# Substitutions in a minibinder against ArsD

The target is the arsenite efflux transporter metallochaperone ArsD, from Bacillaceae.

Target sequence: MATIEIFDPALCCATGVCGPSVDPELTRIATAIFLLEKRGIDIKRYNLANDAQFFVNEIKVQQLLEEKGIDVLPVVLVNKEVKKLGDYPTNDELEQWTGIPKMDLDKKEEKSKGISLL

Starting binder sequence: GDEEEIEQIIPFIYLLAAMARKNPEILRLVERLLRRVKKGSVSAREAVKGAEKILRKVKKRGKKSKPIIKFLEFFIKRFKRQ

Predicted structure:
């Protein structure tokens, strides 16, 4: 089981609902994180707006900010190693790192009876 | 309160100093702000105004300071109360 840390630039809430629009990528990653947490995966999201001390305390992230600026975020660490820069992990990457099937990370599946798939 | 907000501001100033490491004029301004904040001699509002002063000076230096400008704008927006 991997420990995943996502260093996130977002100023708004983690759900991706920020002002007049919804960012689907923020919604996707928030859903994936929630579902991973429910399965006991050690995954954490640090928001620069509220969690800046974690950015200071993680030298790899601090050095990336120094070199590339805030646009280097999101930064993804897996077991304290930098695995991704500039984007959130995909559900494929999360499956690769955690072993949780990517199909289990998407709540688009209907919760009611009578699900119809083609 | 103000003390809690100052504790949240200090990490931002450390990050700003790291980003300004290769810009001695800006770094000196950031280190001055950091010293004042760590001594407890400025309020959170005063710390944000210090960041605004740094932003104005960085903007006068042109577009090659864009990463620092973006970070300063993020910092100021985070702590400016209206």
């Amino acid at each position: 089981m991997a420990t995943i840390e996502i260093f996130d630039p977002a100023l708004c809430c983690a759900t991706g609902v920020c002002g007049p629009s919804v960012d689907p990528e923020l919604t996707r990653i928030a859903t994936a994180i929630f579902l991973l947490e429910k399965r006991g995966i050690d995954i954490k999201r640090y928001n620069l707006a509220n969690d800046a001390q974690f950015f200071v305390n993680e030298i790899k992230v601090q050095q990336l900010l120094e070199e590339k600026g805030i646009d280097v975020l999101p930064v993804v660490l897996v077991n304290k190693e930098v695995k991704k820069l500039g984007d959130y992990p995909t559900n494929d990457e999360l499956e690769q790192w955690t072993g949780i099937p990517k199909m289990d990370l998407d709540k688009k599946e209907e919760k009611s009876k009578g699900i119809s798939l083609l | 309160g103000d003390e809690e907000e100052i504790e949240q501001i200090i990490p931002f100033i450390y990050l700003l100093a790291a980003m300004a490491r290769k810009n001695p004029e800006i770094l000196r301004l950031v280190e001055r702000l950091l010293r004042r904040v760590k001594k407890g001699s400025v309020s959170a509002r005063e710390a944000v105004k210090g960041a605004e002063k740094i932003l104005r000076k960085v903007k006068k230096r042109g577009k090659k300071s864009k990463p620092i400008i973006k970070f300063l704008e993020f910092f100021i927006k985070r702590f400016k109360r209206q």

All structures and binding changes described here are computational predictions, not experimental observations.

Candidate 1. Arg78, in the binder's fourth helix, rests against target Ala49 and hydrogen-bonds to its backbone and to target Asn50. What does R78F do? Prediction: The substitution is predicted to impair binding. Phenylalanine still touches Ala49, but the hydrogen bonds disappear, and binder Phe74 loses its own contact with Ala49. A ring with no hydrogen-bond donor probably cannot satisfy this polar spot. The starting design remains the best design so far.

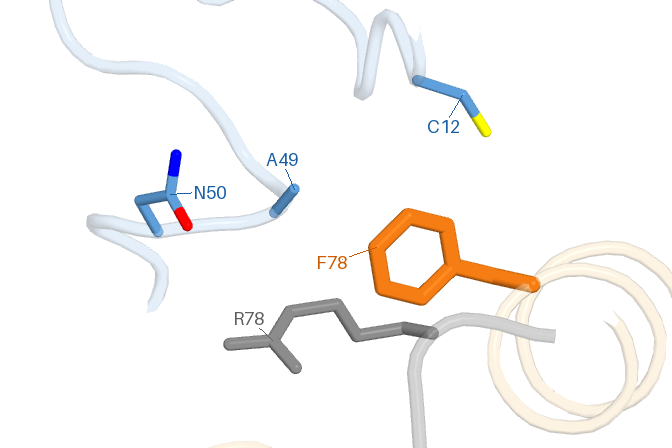
R78F beside target Cys12, Ala49 and Asn50, with the old side chain in gray, the new one in orange and target residues in blue. Dashes in these pictures mark polar contacts in a single prediction; the discussion ignores those that don't recur across predictions.

Candidate 2. In the same helix, binder Lys70 lies against target Asp71 and forms a salt bridge with it. How does K70H fare? Prediction: It is predicted to impair binding severely, and Lys70 stays. The variant cannot be placed reliably on the target, so its contacts are unknown. Histidine is shorter than lysine and mostly uncharged at neutral pH, which makes loss of the salt bridge a plausible cause.

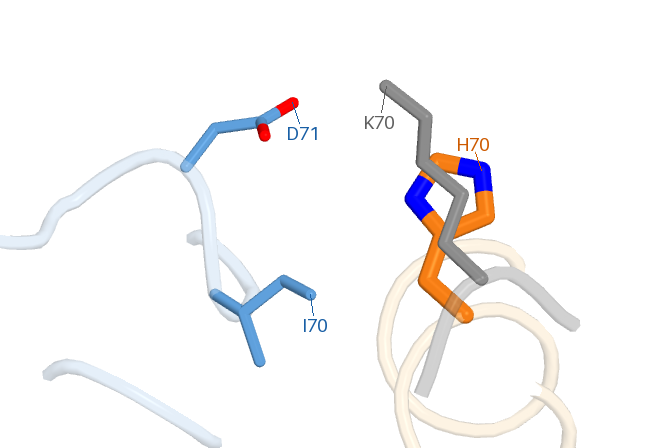
K70H with target Ile70 and Asp71.

Candidate 3. Arg21, in a binder loop, leans on target Glu66 and pairs with its negative charge. What follows from R21L? Prediction: Leucine is predicted to impair binding greatly and is not kept. No trustworthy bound arrangement emerges. The likely reason is that a hydrocarbon side chain offers a carboxylate neither an opposite charge nor a hydrogen bond.

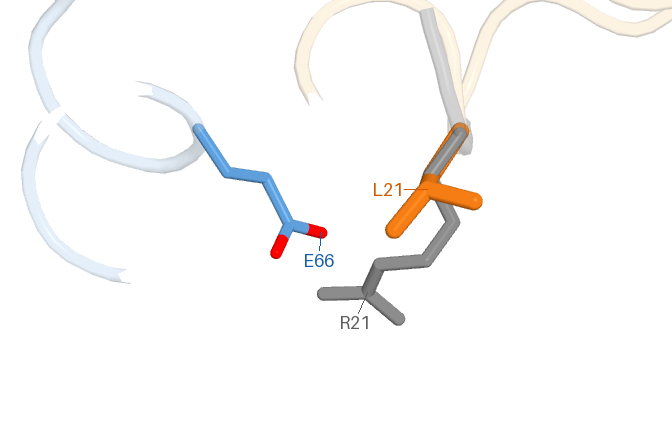
R21L near target Glu66, with the variant laid onto the earlier design's pose.

Candidate 4. K70E reverses the charge of the binder lysine that bridges to target Asp71. What is the effect? Prediction: The reversal is predicted to impair binding, so lysine is retained. Glu70 sits close to Asp71, where the like charges presumably repel, and a new contact between binder Pro67 and target Gly69 does not make up the difference. The contacts do not explain why glutamate costs less than histidine.

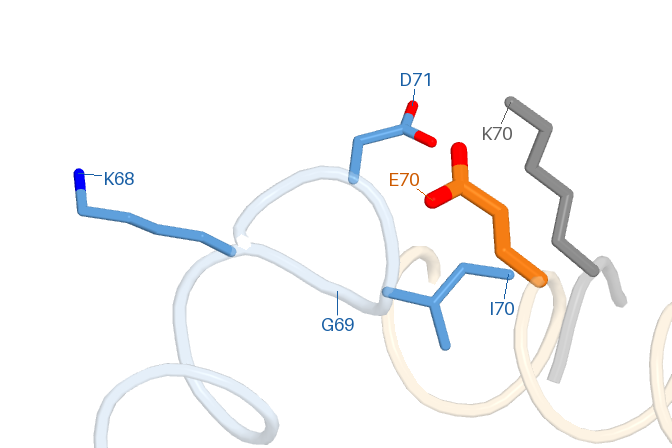
K70E with target Lys68, Gly69, Ile70 and Asp71.

Candidate 5. Ala18, in the binder's first helix, touches target Gln62. What happens with A18K? Prediction: This substitution is predicted to improve binding, and it becomes part of the best design so far. Lysine touches the same Gln62 and forms no new salt bridge, so the contacts leave the gain largely unexplained. A longer side chain may simply cover more target surface than alanine's methyl group.

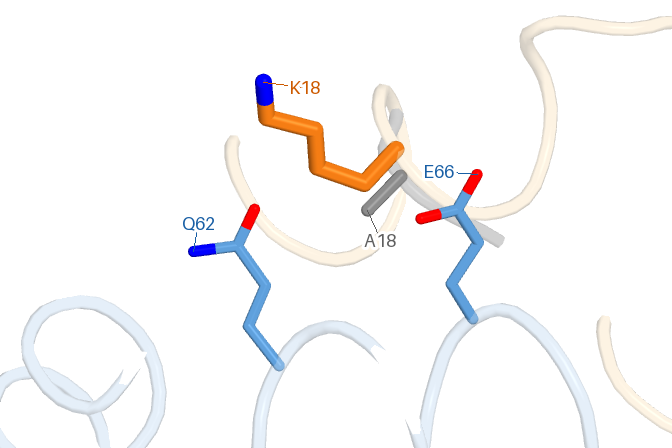
A18K with target Gln62 and Glu66.

Candidate 6. Binder Phe74, in the fourth helix, nestles among the nonpolar target residues Leu11, Leu48, Ala49 and Ile70. How does F74Y compare? Prediction: Tyrosine is predicted to improve binding and is carried forward with Lys18. It keeps those contacts, reaches target Pro9, and hydrogen-bonds to the backbones of Pro9 and Ala49. The ring probably preserves the hydrophobic fit while the hydroxyl engages polar groups at the edge of the patch.

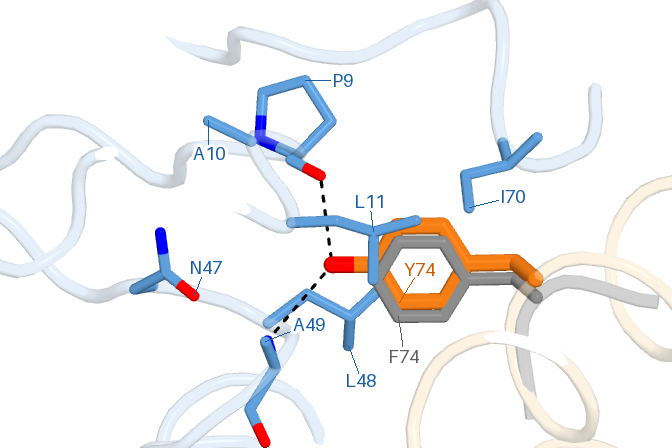
F74Y among target Pro9, Ala10, Leu11, Asn47, Leu48, Ala49 and Ile70.

Candidate 7. Gln8, in the binder's first helix, only grazes target Asn50. What does Q8M change? Prediction: Binding is predicted to stay about the same, and Gln8 remains. Methionine makes fuller contact with Asn50, but a nonpolar side chain against a polar residue probably gains little from being closer.

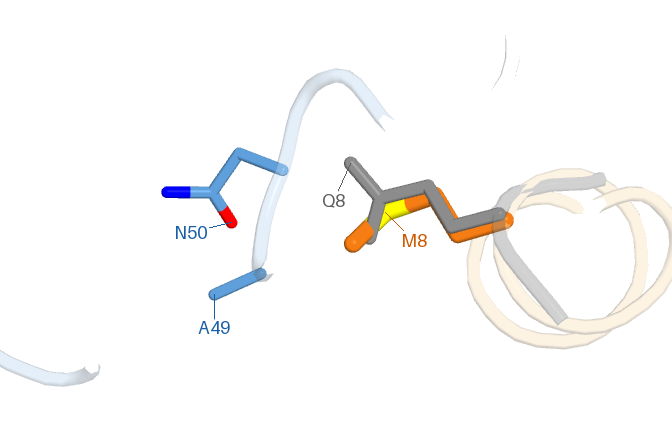
Q8M with target Ala49 and Asn50.

Candidate 8. R78K exchanges one positive side chain for another where binder Arg78 hydrogen-bonds to target Asn50 and the Ala49 backbone. What is the result? Prediction: The exchange is predicted to impair binding sharply, so Arg78 stays. Lysine still touches Ala49 and bonds to Asn50, but the backbone hydrogen bond is gone. Arginine's broad guanidinium group can span neighboring acceptors, and that geometry seems to matter beyond its charge.

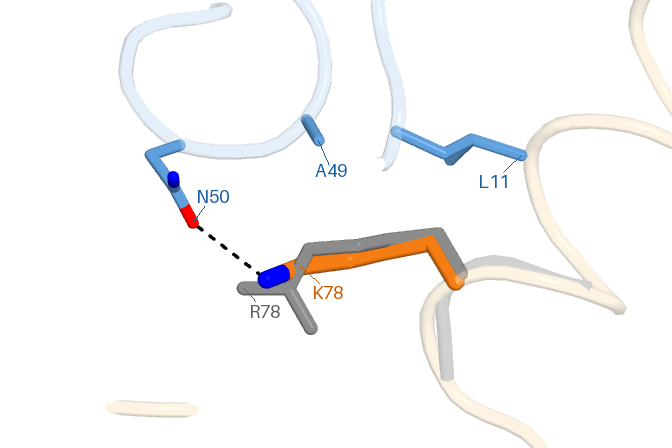
R78K with target Leu11, Ala49 and Asn50.

Candidate 9. Binder Tyr74 contacts target Pro9, Leu11, Leu48, Ala49 and Ile70, with hydrogen bonds to the Pro9 and Ala49 backbones. What does Y74L do? Prediction: It is predicted to impair binding greatly and is dropped. Leucine touches target Ala10, Leu48 and Ile70, giving up the other contacts and the hydrogen bonds. Binder Phe71 gains contact with Ile70, while binder Lys18 loses a contact it has with target Glu66 in the best design so far. Leucine probably lacks the reach and flat face needed to fill this site.

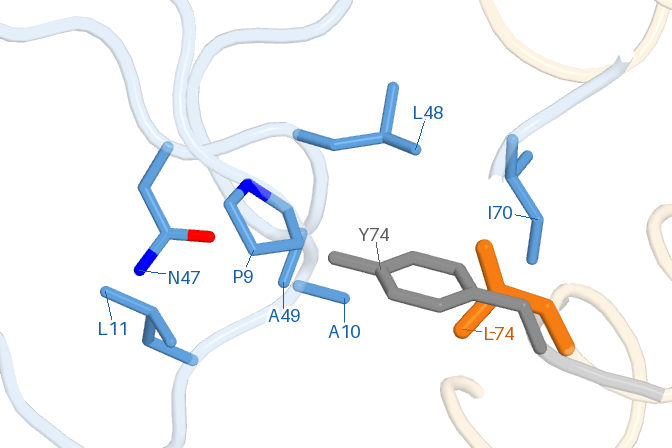
Y74L among target Pro9, Ala10, Leu11, Asn47, Leu48, Ala49 and Ile70.

Candidate 10. Binder Arg21 forms a salt bridge with target Glu66. How does the design respond to R21E? Prediction: Glutamate is predicted to impair binding severely, and Arg21 is kept. The modelled complex is too uncertain to reveal new contacts. Replacing an attraction to Glu66 with a repulsion is the likely cause.

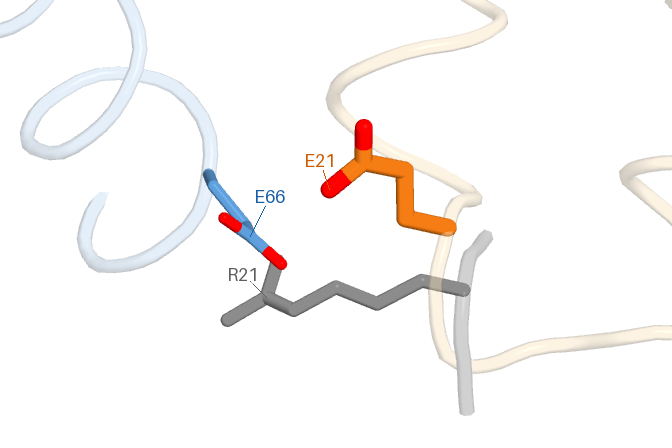
R21E near target Glu66.

Candidate 11. Pro11, in the binder's first helix, sits against target Ala52 and Gln53. What comes of P11A? Prediction: The substitution is predicted to leave binding essentially unchanged and is not adopted. Alanine touches Ala52 but not Gln53, and binder Phe12 loses contact with target Ala49. Meanwhile, binder Gln8 settles against target Asn50 and hydrogen-bonds to its backbone. These gains and losses may roughly cancel.

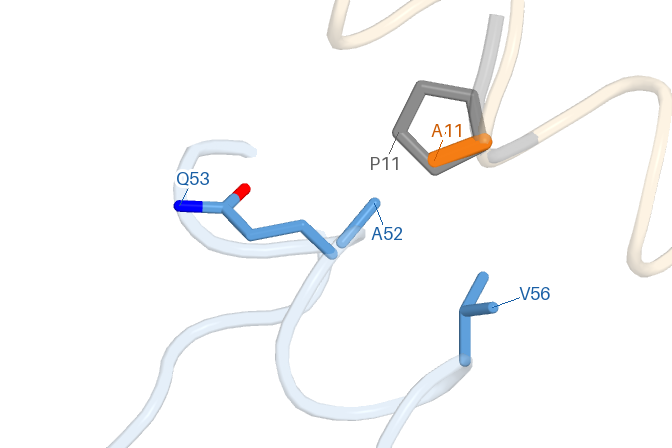
P11A with target Ala52, Gln53 and Val56.

Candidate 12. Y74M puts a flexible side chain in place of the binder tyrosine that touches target Leu11, Leu48 and Ile70 and bonds to the Pro9 and Ala49 backbones. How does it fare? Prediction: Methionine is predicted to impair binding heavily, so Tyr74 stays. It reaches only target Ala10 and Leu48. Binder Lys70 and Phe71 now touch Ile70, but binder Tyr14 parts from target Val56, and binder Lys18 from target Glu66. Together with the leucine result, this suggests that the site favors an aromatic ring over other hydrophobic shapes.

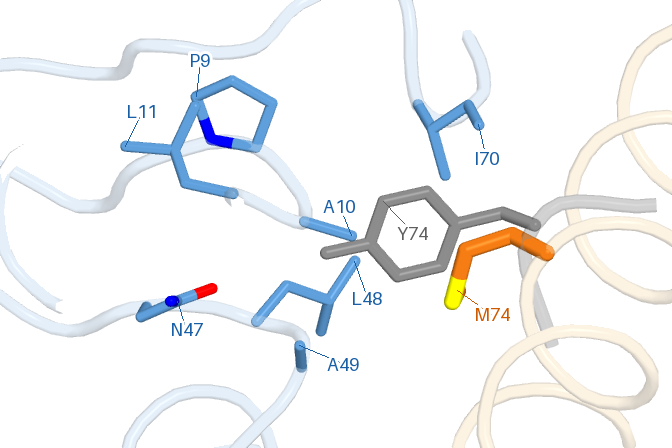
Y74M among target Pro9, Ala10, Leu11, Asn47, Leu48, Ala49 and Ile70.

Candidate 13. Phe12, in the binder's first helix, lies against target Leu48, Ala49 and Ala52. What is the effect of F12H? Prediction: Histidine is predicted to improve binding and joins Lys18 and Tyr74 in the best design so far. It stays against Ala49 and Ala52 and hydrogen-bonds to the Leu48 backbone. Elsewhere, binder Gln8 meets target Asn50 and bonds to its backbone, and binder Met19 touches target Glu66. Lys18 loses contact with Glu66, and Tyr74 loses its bond to Ala49. A smaller, polar ring probably suits the accessible backbone here, though the surrounding shifts may also contribute.

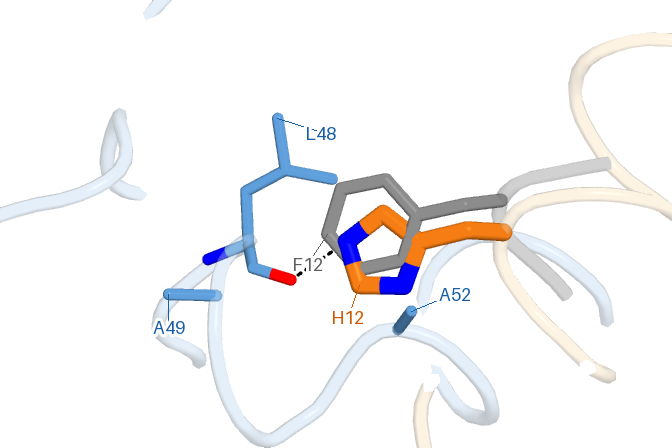
F12H with target Leu48, Ala49 and Ala52.

Candidate 14. With His12 in the binder, Arg78 still touches target Ala49 and hydrogen-bonds to its backbone and to target Asn50. What does R78K do in this setting? Prediction: Again it is predicted to impair binding, though less steeply than before, and arginine is retained. Lysine touches Ala49 but makes neither hydrogen bond. This supports a preference for arginine's bonding geometry, although the contacts do not account for the smaller penalty.

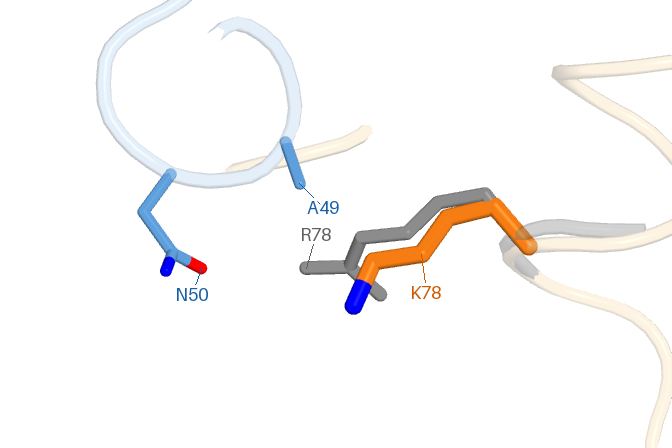
R78K with target Ala49 and Asn50.

Candidate 15. Leu15, in the binder's first helix, fits against the hydrophobic target residues Phe55, Val56 and Leu65. What happens with L15M? Prediction: The substitution is predicted to impair binding greatly, and Leu15 stays. The variant has no dependable placement on the target. Methionine is also hydrophobic, so the patch may depend on leucine's compact, branched shape, which a longer and more flexible chain would not reproduce.

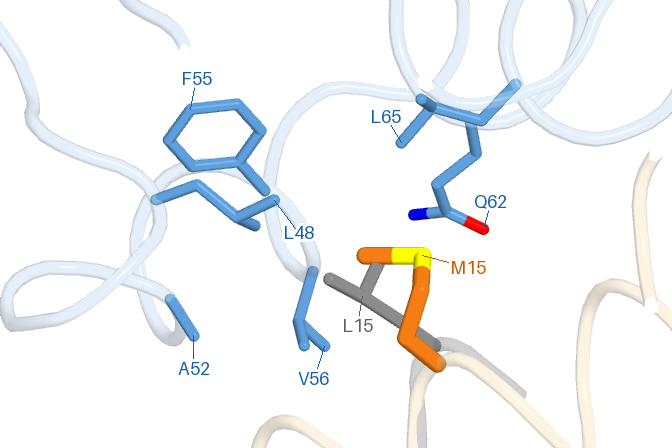
L15M laid onto the earlier design's pose, with target Leu48, Ala52, Phe55, Val56, Gln62 and Leu65.

Candidate 16. Binder Arg21 rests on target Glu66 and forms a salt bridge with it. How does R21H compare? Prediction: Histidine is predicted to impair binding and is not carried forward. It still touches Glu66, with a hydrogen bond in place of the salt bridge. That remaining polar link may explain why it costs less than leucine or glutamate while falling short of a full positive charge.

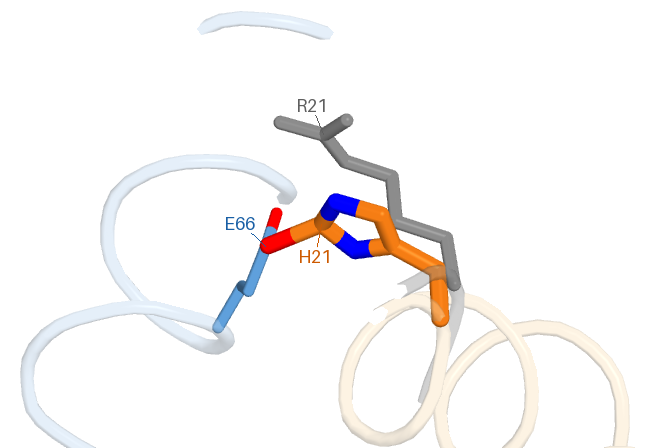
R21H near target Glu66.

Candidate 17. R21T places a small polar side chain where binder Arg21 pairs with target Glu66. What follows? Prediction: This change is predicted to impair binding severely, so Arg21 remains. The binder's position on the target becomes uncertain. Threonine carries no charge, and its hydroxyl probably lies too close to the binder's backbone to reach Glu66 as histidine does.

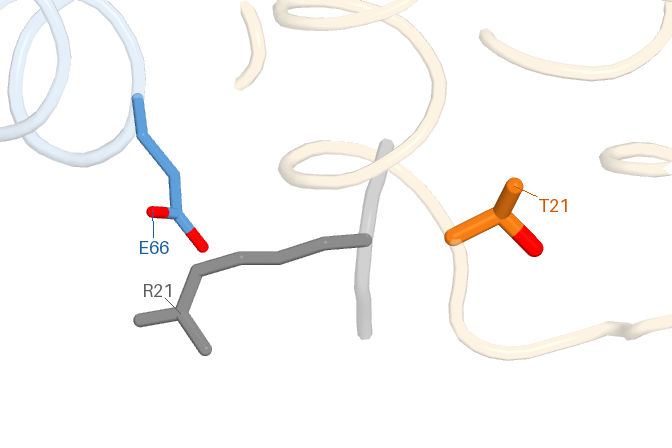
R21T near target Glu66, with the variant laid onto the earlier design's pose.

Candidate 18. Binder Lys18 lies against target Gln62. What does K18I do? Prediction: Binding is predicted to hold about level, and Lys18 is kept. Isoleucine also touches Gln62, while binder Met19 loses contact with target Glu66. Since an uncharged side chain serves about as well, the earlier gain over alanine probably owes more to size than to charge.

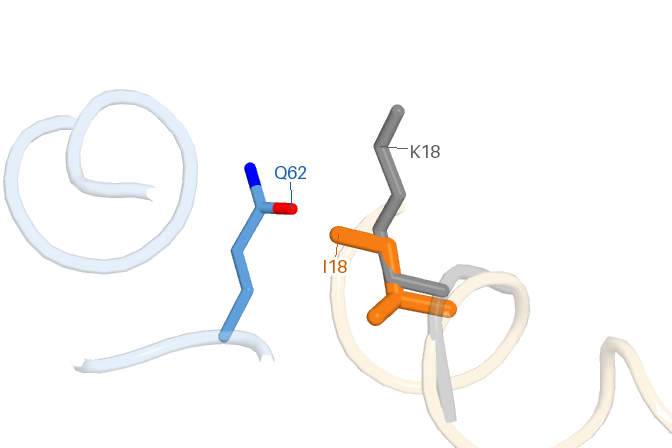
K18I near target Gln62.

The best design overall carries A18K, F74Y and F12H. Together they are predicted to improve binding greatly over the starting design, and the interface is modelled with confidence.

Final binder sequence: GDEEEIEQIIPHIYLLAKMARKNPEILRLVERLLRRVKKGSVSAREAVKGAEKILRKVKKRGKKSKPIIKFLEYFIKRFKRQ

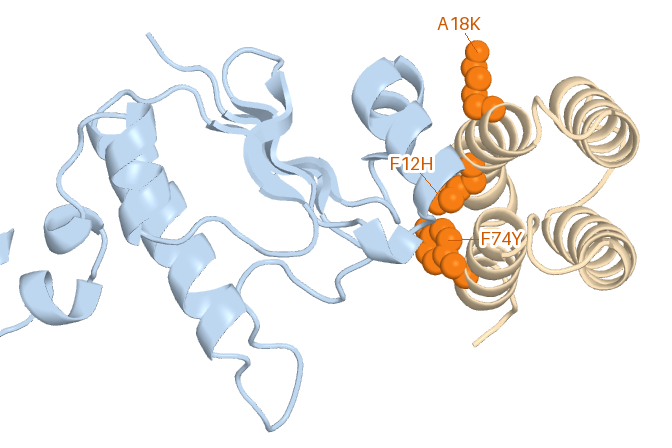
The whole final complex, with the target in pale blue, the binder in pale orange and the side chains changed by F12H, A18K and F74Y as orange spheres.

For this surface of ArsD, the predictions favor closely fitted hydrophobic contacts supported by specific polar ones. Binder position 15 favors leucine against target Phe55, Val56 and Leu65. Position 74 favors an aromatic ring, with tyrosine the best of those tried. In the final model, Tyr74 touches target Ala10, Leu48 and Ile70 without its earlier hydrogen bonds, so the role of its hydroxyl is less certain than that of its ring.

The target loop from Leu48 to Asn50 favors hydrogen-bonding partners, namely histidine at binder position 12 and arginine at 78. The acidic target residues Glu66 and Asp71 favor long, positive side chains, supplied by binder Arg21 and Lys70. Binder position 18 appears to prefer something larger than alanine, charged or not, while positions 8 and 11 tolerate methionine and alanine, respectively.

The predictions argue against removing or reversing the positive charge at binder positions 21 and 70, replacing the ring at 74 with an aliphatic chain, or giving up the hydrogen bonds at 78. They also disfavor the seemingly conservative L15M and R78K, which suggests that these sites depend on a side chain's shape as well as its chemical class.